The target was the divalent-cation tolerance protein CutA from Sphingomonadales: MKAEGPALIWCPFGEEESAAETARALLAEGLVACANIMPEMRSLYIWNGESGEARECGVLFKTDAALLDKAVARLSALPPYDEPAIIGWKADASAPGTAAWLGDLAENHG

The starting design was an antibody Fv, numbered sequentially along each chain: VH: QVQLVQSGAEVKKPGASVKVSCKAFGYTFTMYYMHWVRQAPGQGLEWVGWINPKKGTTNYAQKFQGRVTMTRDTSISTAYMELSRLRSDDTAVYYCARRHPIPRALDIWGQGTMVTVSS VL: DIQMTQSPSSVSASVGDRVTIACRASESIGYSLNWYQQRPGKAPQLLIYAADYLKSGVPSRFSGSGSGTDFTLTINSLQPEDFATYYCQQEKSGIVTFGGGTKLEIK

This is the structural model for those sequences.
Amino acid sequence: MKAEGPALIWCPFGEEESAAETARALLAEGLVACANIMPEMRSLYIWNGESGEARECGVLFKTDAALLDKAVARLSALPPYDEPAIIGWKADASAPGTAAWLGDLAENHG
Amino acid sequence: QVQLVQSGAEVKKPGASVKVSCKAFGYTFTMYYMHWVRQAPGQGLEWVGWINPKKGTTNYAQKFQGRVTMTRDTSISTAYMELSRLRSDDTAVYYCARRHPIPRALDIWGQGTMVTVSS
Amino acid sequence: DIQMTQSPSSVSASVGDRVTIACRASESIGYSLNWYQQRPGKAPQLLIYAADYLKSGVPSRFSGSGSGTDFTLTINSLQPEDFATYYCQQEKSGIVTFGGGTKLEIK
């Protein structure tokens, strides 16, 4: 694929080991170049009209925009026992070395 | 107000099948996975499997692979569990339980359905 | 599958006592450990999730602790309604297992 610039994906998980297993799968498939794992976060939410609080693990993935839709789709499918609130977006700016590194991911993706 | 109501007790012979229903009230049925858990008399809790009611996808405990089928009808907010080729050691109370996706816990349980398998 | 071992299998105690129930996972599950209470003849009810978060409406005499493989449920100052069976539960990788249960009986 041709590189289209950096992109990010946010995904919450129930705990760190599940996040790491999923991250390793996306890395091995060449869909992301990095996964930054935040092992514990306090989540405040409204769900189905009810407020609540939970403990979650957050992951920030780095990829190229050319791979963004495919990575989000794959991430949605990987934990079939969960439907995490996945948000992906294109970056407005990045360091040139970061853009080159992520662009190489897209260019090498078969 | 939020509740799960299960079908009534069943008595079956070995080799038969049973289908238990679980109707959801007071919440959006498709926003929560539904689990099935059984409890033999005097014994602990045993997970049977879950269904994603939005997609219809399932995951079953290895012990039940090939004998259990979980389905749902979203138009009537109802989940089903069918267990085939029944044996006496399938005698148990079968519970449906809603999984809340944020706490990731079984926060609402049905009243249970007794299934008795005897000759 | 991840095996969940509870101890003790039963405990006798008096109203006002402090009781501690242990749960051990066969591999690390982080904080993903839930506790359920089952009164005789009733369906289980969620008590604690994520190891130490009390479900809304659960009395503060209940507390949970632990991470990784070792978890504890503590009941301070037992009340008559606390005589029940307690189960721990995990769901790593979408496969659920319960501990064997701890029956709490009046002494």

Every structure and binding outcome described here came from prediction, and none was measured.

## Mutant 1: H:50, H:100 and L:29

The heavy-chain edits H:W50->I and H:H100->I, together with the light-chain edit L:I29->K, were predicted to weaken binding greatly. Originally, H:W50 in CDR-H2 rested against target Y81, H:H100 in CDR-H3 lay against Y45 and W47, and L:I29 in CDR-L1 grazed E15 (unprefixed residues are the target's). The mutant could not be placed confidently on the target. Losing ring-to-ring packing was a plausible cause, although no edit was isolated. The starting sequence remained the working design.

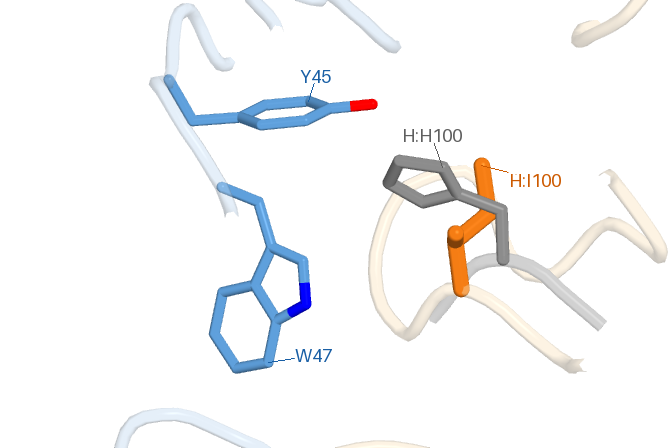
H:H100->I beside Y45 and W47, with the old side chain in gray, the new one in orange and target residues in blue. Throughout, dashed lines are the polar contacts of just the one model drawn; the discussion ignores those that don't recur across predictions.

## Mutant 2: L:28

With L:S28->R, predicted affinity rose. The serine in CDR-L1 had scarcely reached E17, on a target helix, whereas the longer, positively charged arginine lay against it and formed a salt bridge. That pairing probably explained the gain. Elsewhere, H:Y33 gained a hydrogen bond to the Y81 backbone and H:Y32 lost one to N48. The edit was carried forward.

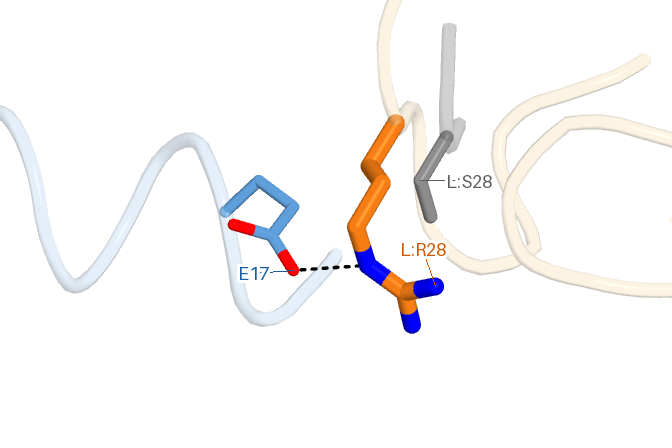
L:S28->R beside target E17.

## Mutant 3: H:102, L:92 and L:93

The combination of H:I102->F, L:K92->V and L:S93->Y scored above the working design. In CDR-H3, isoleucine had contacted Y45, while phenylalanine covered both Y45 and W47. In CDR-L3, L:K92 gave up contact with E17 and a salt bridge to E21, and its valine replacement settled against E15. The tyrosine at L:93 leaned on E17 and E21, where serine had only skimmed the target.

Broader aromatic packing may have outweighed the lost salt bridge, but this comparison could not divide the credit. All three edits entered the working design.

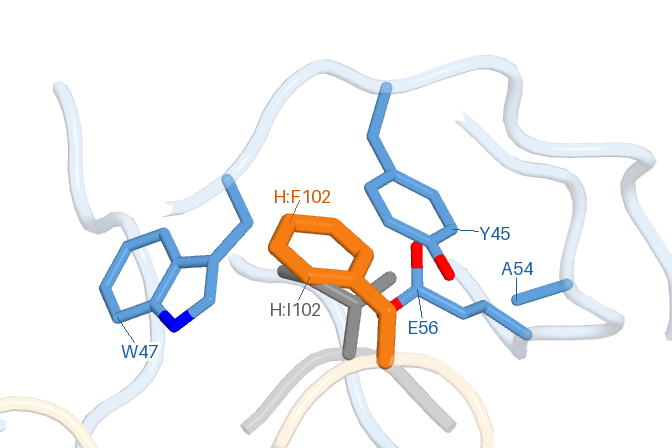
H:I102->F among target Y45, W47, A54 and E56.

## Mutant 4: H:31

H:M31->F left predicted affinity about the same. Methionine and phenylalanine both rested against W47 and N48 from this CDR-H1 position. The ring found no new partner, which suggested that either hydrophobic side chain covered the patch adequately. The working design kept methionine.

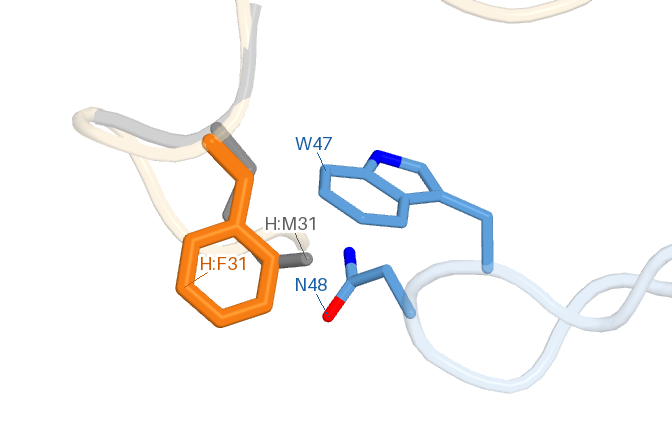
H:M31->F beside target W47 and N48.

## Mutant 5: H:104

Predicted affinity fell sharply with H:R104->F. This CDR-H3 arginine had fitted against G14 and E56 and formed salt bridges with E56 and D82, linking a target strand and loop. With phenylalanine, no reliable binding arrangement emerged. A neutral ring cannot balance neighbouring carboxylates, so the lost charge was a likely cause. The edit was dropped.

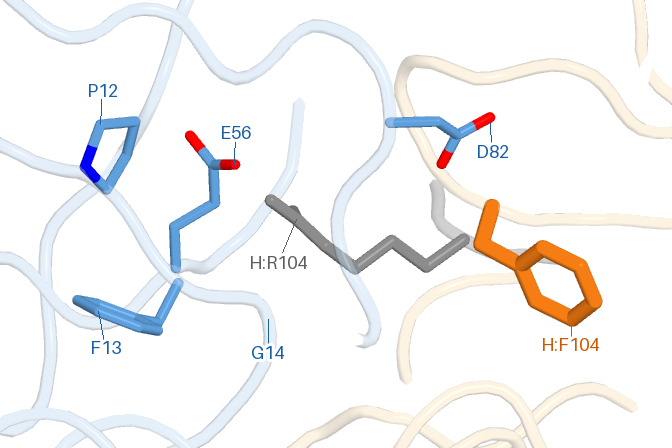
H:R104->F among target P12, F13, G14, E56 and D82.

## Mutant 6: H:102

H:F102->P scored far below the working design. Phenylalanine had spanned Y45 and W47, and the proline mutant yielded no trustworthy complex. Proline removes the aromatic surface and restricts the backbone, so it may have cost both the packing and the shape of CDR-H3. Phenylalanine was retained.

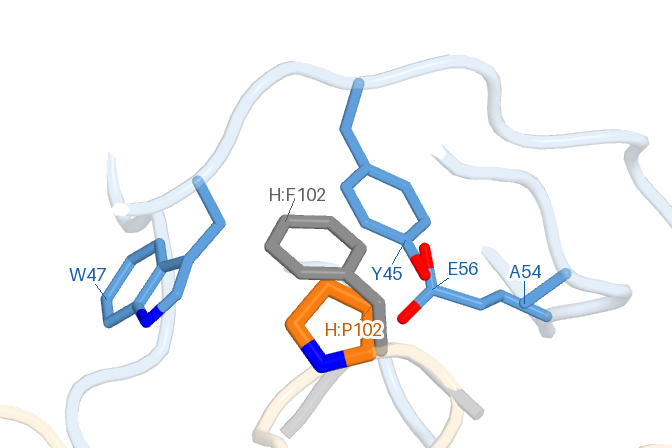
H:F102->P among target Y45, W47, A54 and E56.

## Mutant 7: H:27

The H:Y27->Q mutant scored about level with the working design. Both residues merely brushed N48 from CDR-H1, so the tyrosine ring apparently contributed little to the interface. H:Y32 regained its hydrogen bond to N48 without an evident benefit. The edit was not carried forward.

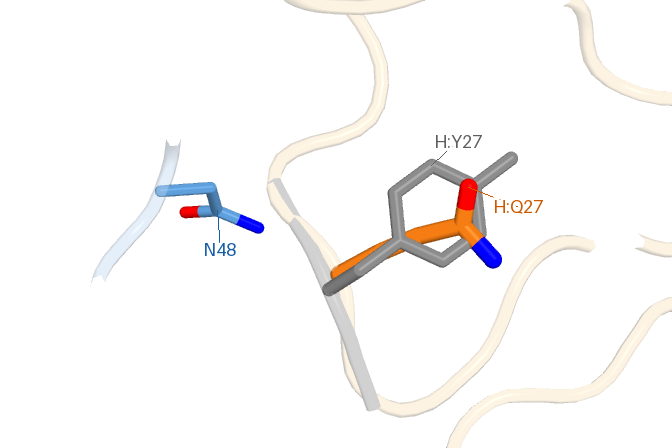
H:Y27->Q near target N48.

## Mutant 8: L:30

L:G30->S was predicted to strengthen binding. Glycine in CDR-L1 had made only marginal contact with E17. Serine nestled against E15 and hydrogen-bonded to E17 through both its backbone and its side chain. Its neighbour L:Y31 gained contact with E15 and hydrogen bonds to the backbones of G14 and E56, although L:A50 lost its packing against R55.

A small hydroxyl group suits an acidic surface, and here it seemed also to help seat the surrounding loop. The edit joined the working design.

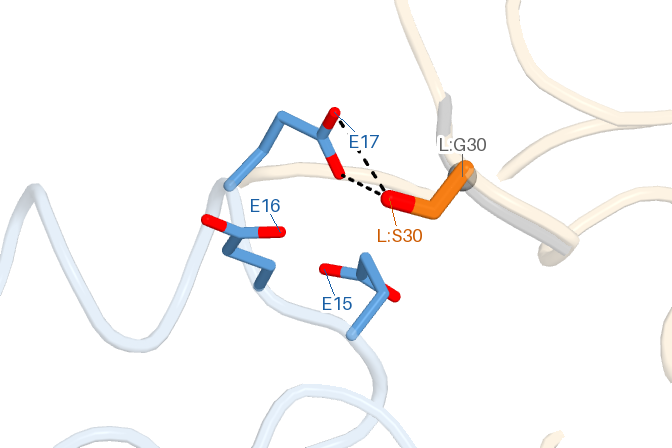
L:G30->S beside target E15, E16 and E17.

## Mutant 9: H:31, H:102 and L:31

When H:M31->I, H:F102->N and L:Y31->V were made together, predicted affinity fell steeply. H:M31 had contacted W47 and N48, and H:F102 had covered Y45, W47 and E56. L:Y31 in CDR-L1 had lain against E15, E40, R55 and E56 while hydrogen-bonding to the backbones of G14, E56 and C57.

The mutant's position on the target was uncertain. Replacing well-connected aromatic residues with smaller ones probably removed too much of the interface, although the individual effects could not be separated. None of the edits was kept.

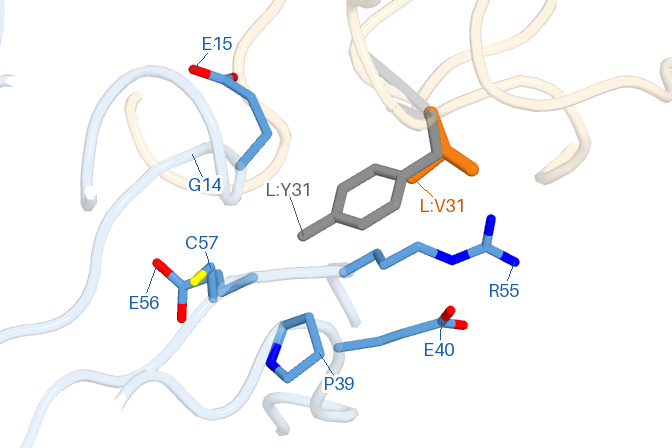
L:Y31->V, laid onto the earlier design's pose, among target G14, E15, E40, R55, E56 and C57.

## Mutant 10: L:49

The framework edit L:Y49->W scored below the working design. Tyrosine had hydrogen-bonded to the E53 backbone, while tryptophan instead pressed against E53 and A54. H:F102 and L:R28 gained some packing, but H:Y33 lost its hydrogen bond to the P80 backbone, H:W50 its packing with P80, and H:H100 its packing with Y45. The larger ring apparently did not make up for the missing hydroxyl and these wider shifts, and tyrosine stayed.

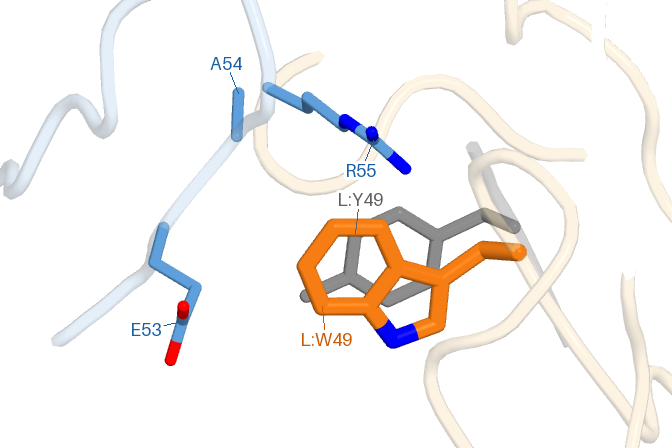
L:Y49->W beside target E53, A54 and R55.

## Mutant 11: H:102, L:28 and L:93

H:F102->I, L:R28->S and L:Y93->S, each a return to the starting residue, were together predicted to weaken binding greatly. Isoleucine kept contact with Y45 but lost W47 and E56, and L:S28 could not maintain the salt bridge to E17. L:S93 traded the tyrosine's packing along E17, S18 and E21 for hydrogen bonds to S18 and E21.

Among other shifts, L:S30 lost its backbone hydrogen bond to E17. The new contacts seemed a poor exchange for aromatic packing and a charge pair, and the working design was left unchanged.

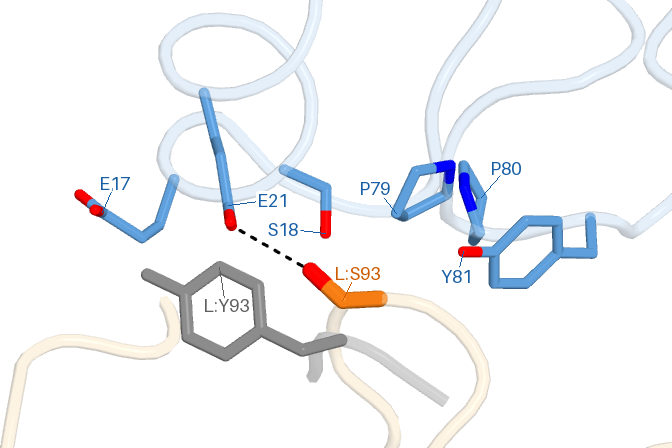
L:Y93->S among target E17, S18, E21, P79, P80 and Y81.

## Mutant 12: H:102

Predicted affinity fell with H:F102->K. Lysine still lay against Y45 but no longer covered W47 or E56, and it formed no salt bridge with that glutamate. L:S32 also lost its hydrogen bond to E15, and L:Y93 its packing with S18. Together with the other substitutions at H:102, this suggested that the site preferred a broad ring, even with an acid nearby. The edit was discarded.

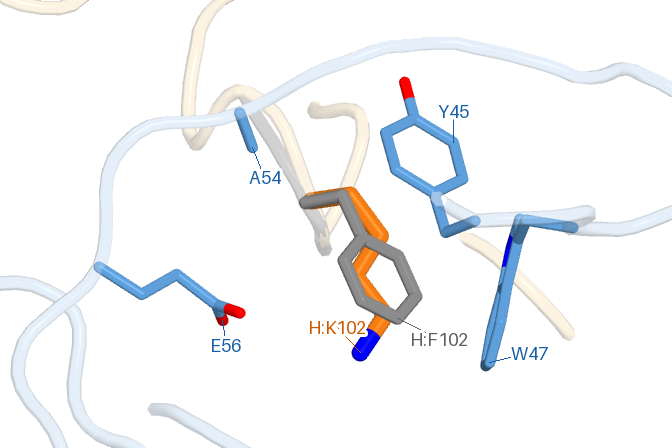
H:F102->K among target Y45, W47, A54 and E56.

## Mutant 13: L:94

L:G94->K scored far below the working design. The CDR-L3 glycine had only grazed Y81, and lysine made fuller contact with it. However, H:Y33 lost its hydrogen bond to the P80 backbone and L:S30 its packing against E15. These modest changes did not fully explain so large a drop; crowding or the loss of glycine's backbone freedom may have contributed. Glycine was kept.

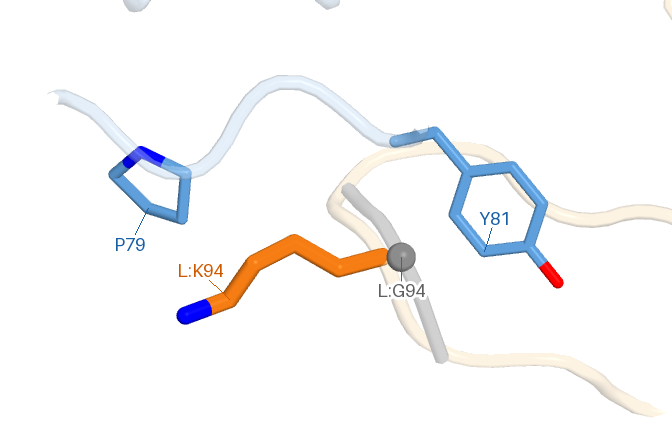
L:G94->K beside target P79 and Y81.

## Mutant 14: L:94

With L:G94->L, predicted affinity fell sharply. Whereas glycine had sat lightly by Y81, leucine pressed against P80 and D82. L:Y93 gained a hydrogen bond to E21, but H:Y33 lost both its bond to the P80 backbone and its packing with Y81, and H:W50 lost its packing with P80.

Charged and hydrophobic replacements had now fared similarly, pointing to size or backbone geometry as the likely constraint. The working design again kept glycine.

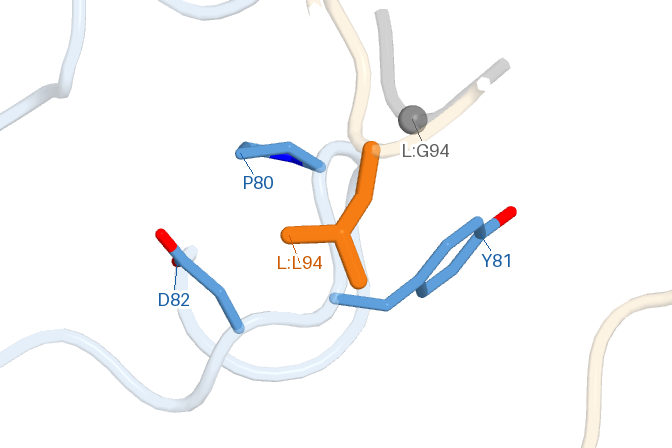
L:G94->L beside target P80, Y81 and D82.

## Mutant 15: H:99, L:32 and L:93

Combining H:R99->H, L:S32->Q and L:Y93->N was predicted to weaken binding severely. H:R99 in CDR-H3 had formed a salt bridge with D82, L:S32 in CDR-L1 had hydrogen-bonded to E15, and L:Y93 had covered E17, S18 and E21. No dependable complex was obtained for the mutant.

Histidine is shorter than arginine and mostly neutral, glutamine needs more room than serine, and asparagine lacks tyrosine's ring. Any of these differences could have mattered, and all three edits were dropped.

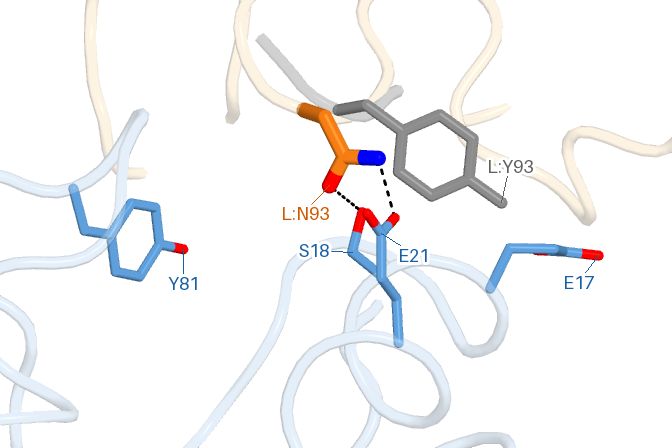
L:Y93->N among target E17, S18, E21 and Y81.

## Mutant 16: L:93

The L:Y93->V mutant scored below the working design. Valine retained contact with S18 and E21 and added a hydrogen bond from its backbone to S18, but it lost the packing with E17. CDR-L1 also shifted: L:S30 lost its packing with E15, L:S32 lost its hydrogen bond to E15, and L:Y31 exchanged a bond to the G14 backbone for one to that of P39. Tyrosine's longer reach probably helped hold both light-chain loops against the target, and it was retained.

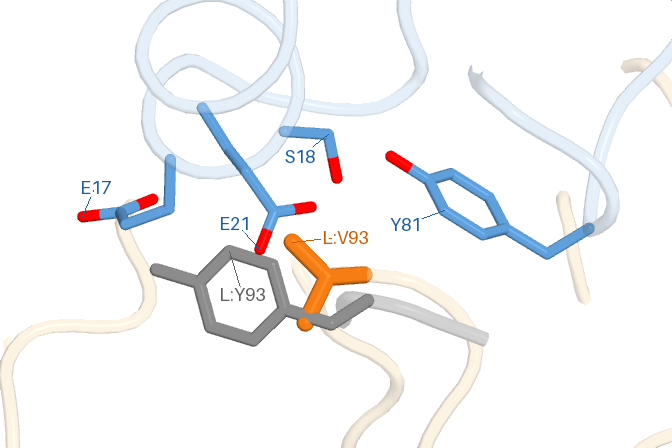
L:Y93->V among target E17, S18, E21 and Y81.

## The final design and the target's preferences

The best design was mutant 8, which carried H:I102->F, L:S28->R, L:G30->S, L:K92->V and L:S93->Y. It scored far above the starting design, and its interface was predicted with confidence.

Its sequence was: VH: QVQLVQSGAEVKKPGASVKVSCKAFGYTFTMYYMHWVRQAPGQGLEWVGWINPKKGTTNYAQKFQGRVTMTRDTSISTAYMELSRLRSDDTAVYYCARRHPFPRALDIWGQGTMVTVSS VL: DIQMTQSPSSVSASVGDRVTIACRASERISYSLNWYQQRPGKAPQLLIYAADYLKSGVPSRFSGSGSGTDFTLTINSLQPEDFATYYCQQEVYGIVTFGGGTKLEIK

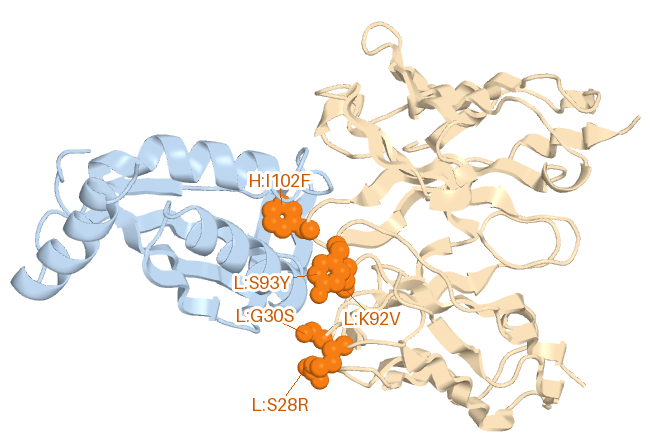
The whole final complex, with the target in pale blue, the binder in pale orange and side chains that differ from the start as orange spheres.

Against this largely acidic surface, the predictions favored positive charges placed where they could form salt bridges. Single edits supported H:R104 against E56 and D82, and L:R28 against E17. H:R99 paired with D82, H:K54 and H:K55 with E83, and L:D52 with the basic R55, although none of these was tested alone. Small hydroxyl side chains at L:30 and L:32 supplied hydrogen bonds to E17 and E15.

The predictions also favored aromatic residues: phenylalanine at H:102 across Y45 and W47, tyrosine at L:93 along the helix bearing E17 and E21, and tyrosine at L:49 for its bond to the E53 backbone. L:Y31, H:Y33, H:W50 and H:H100 appeared worth preserving for their modelled contacts, though their separate contributions were unknown. H:27 and H:31 each tolerated a substitution without benefit.

The changes to avoid, by these predictions, were exchanging H:R104 for a neutral ring, removing the rings at H:102 or L:93, enlarging L:Y49 to tryptophan, and putting a bulky side chain in place of L:G94. Positive charge alone was not enough, since lysine at either H:102 or L:94 formed no salt bridge and lowered predicted affinity.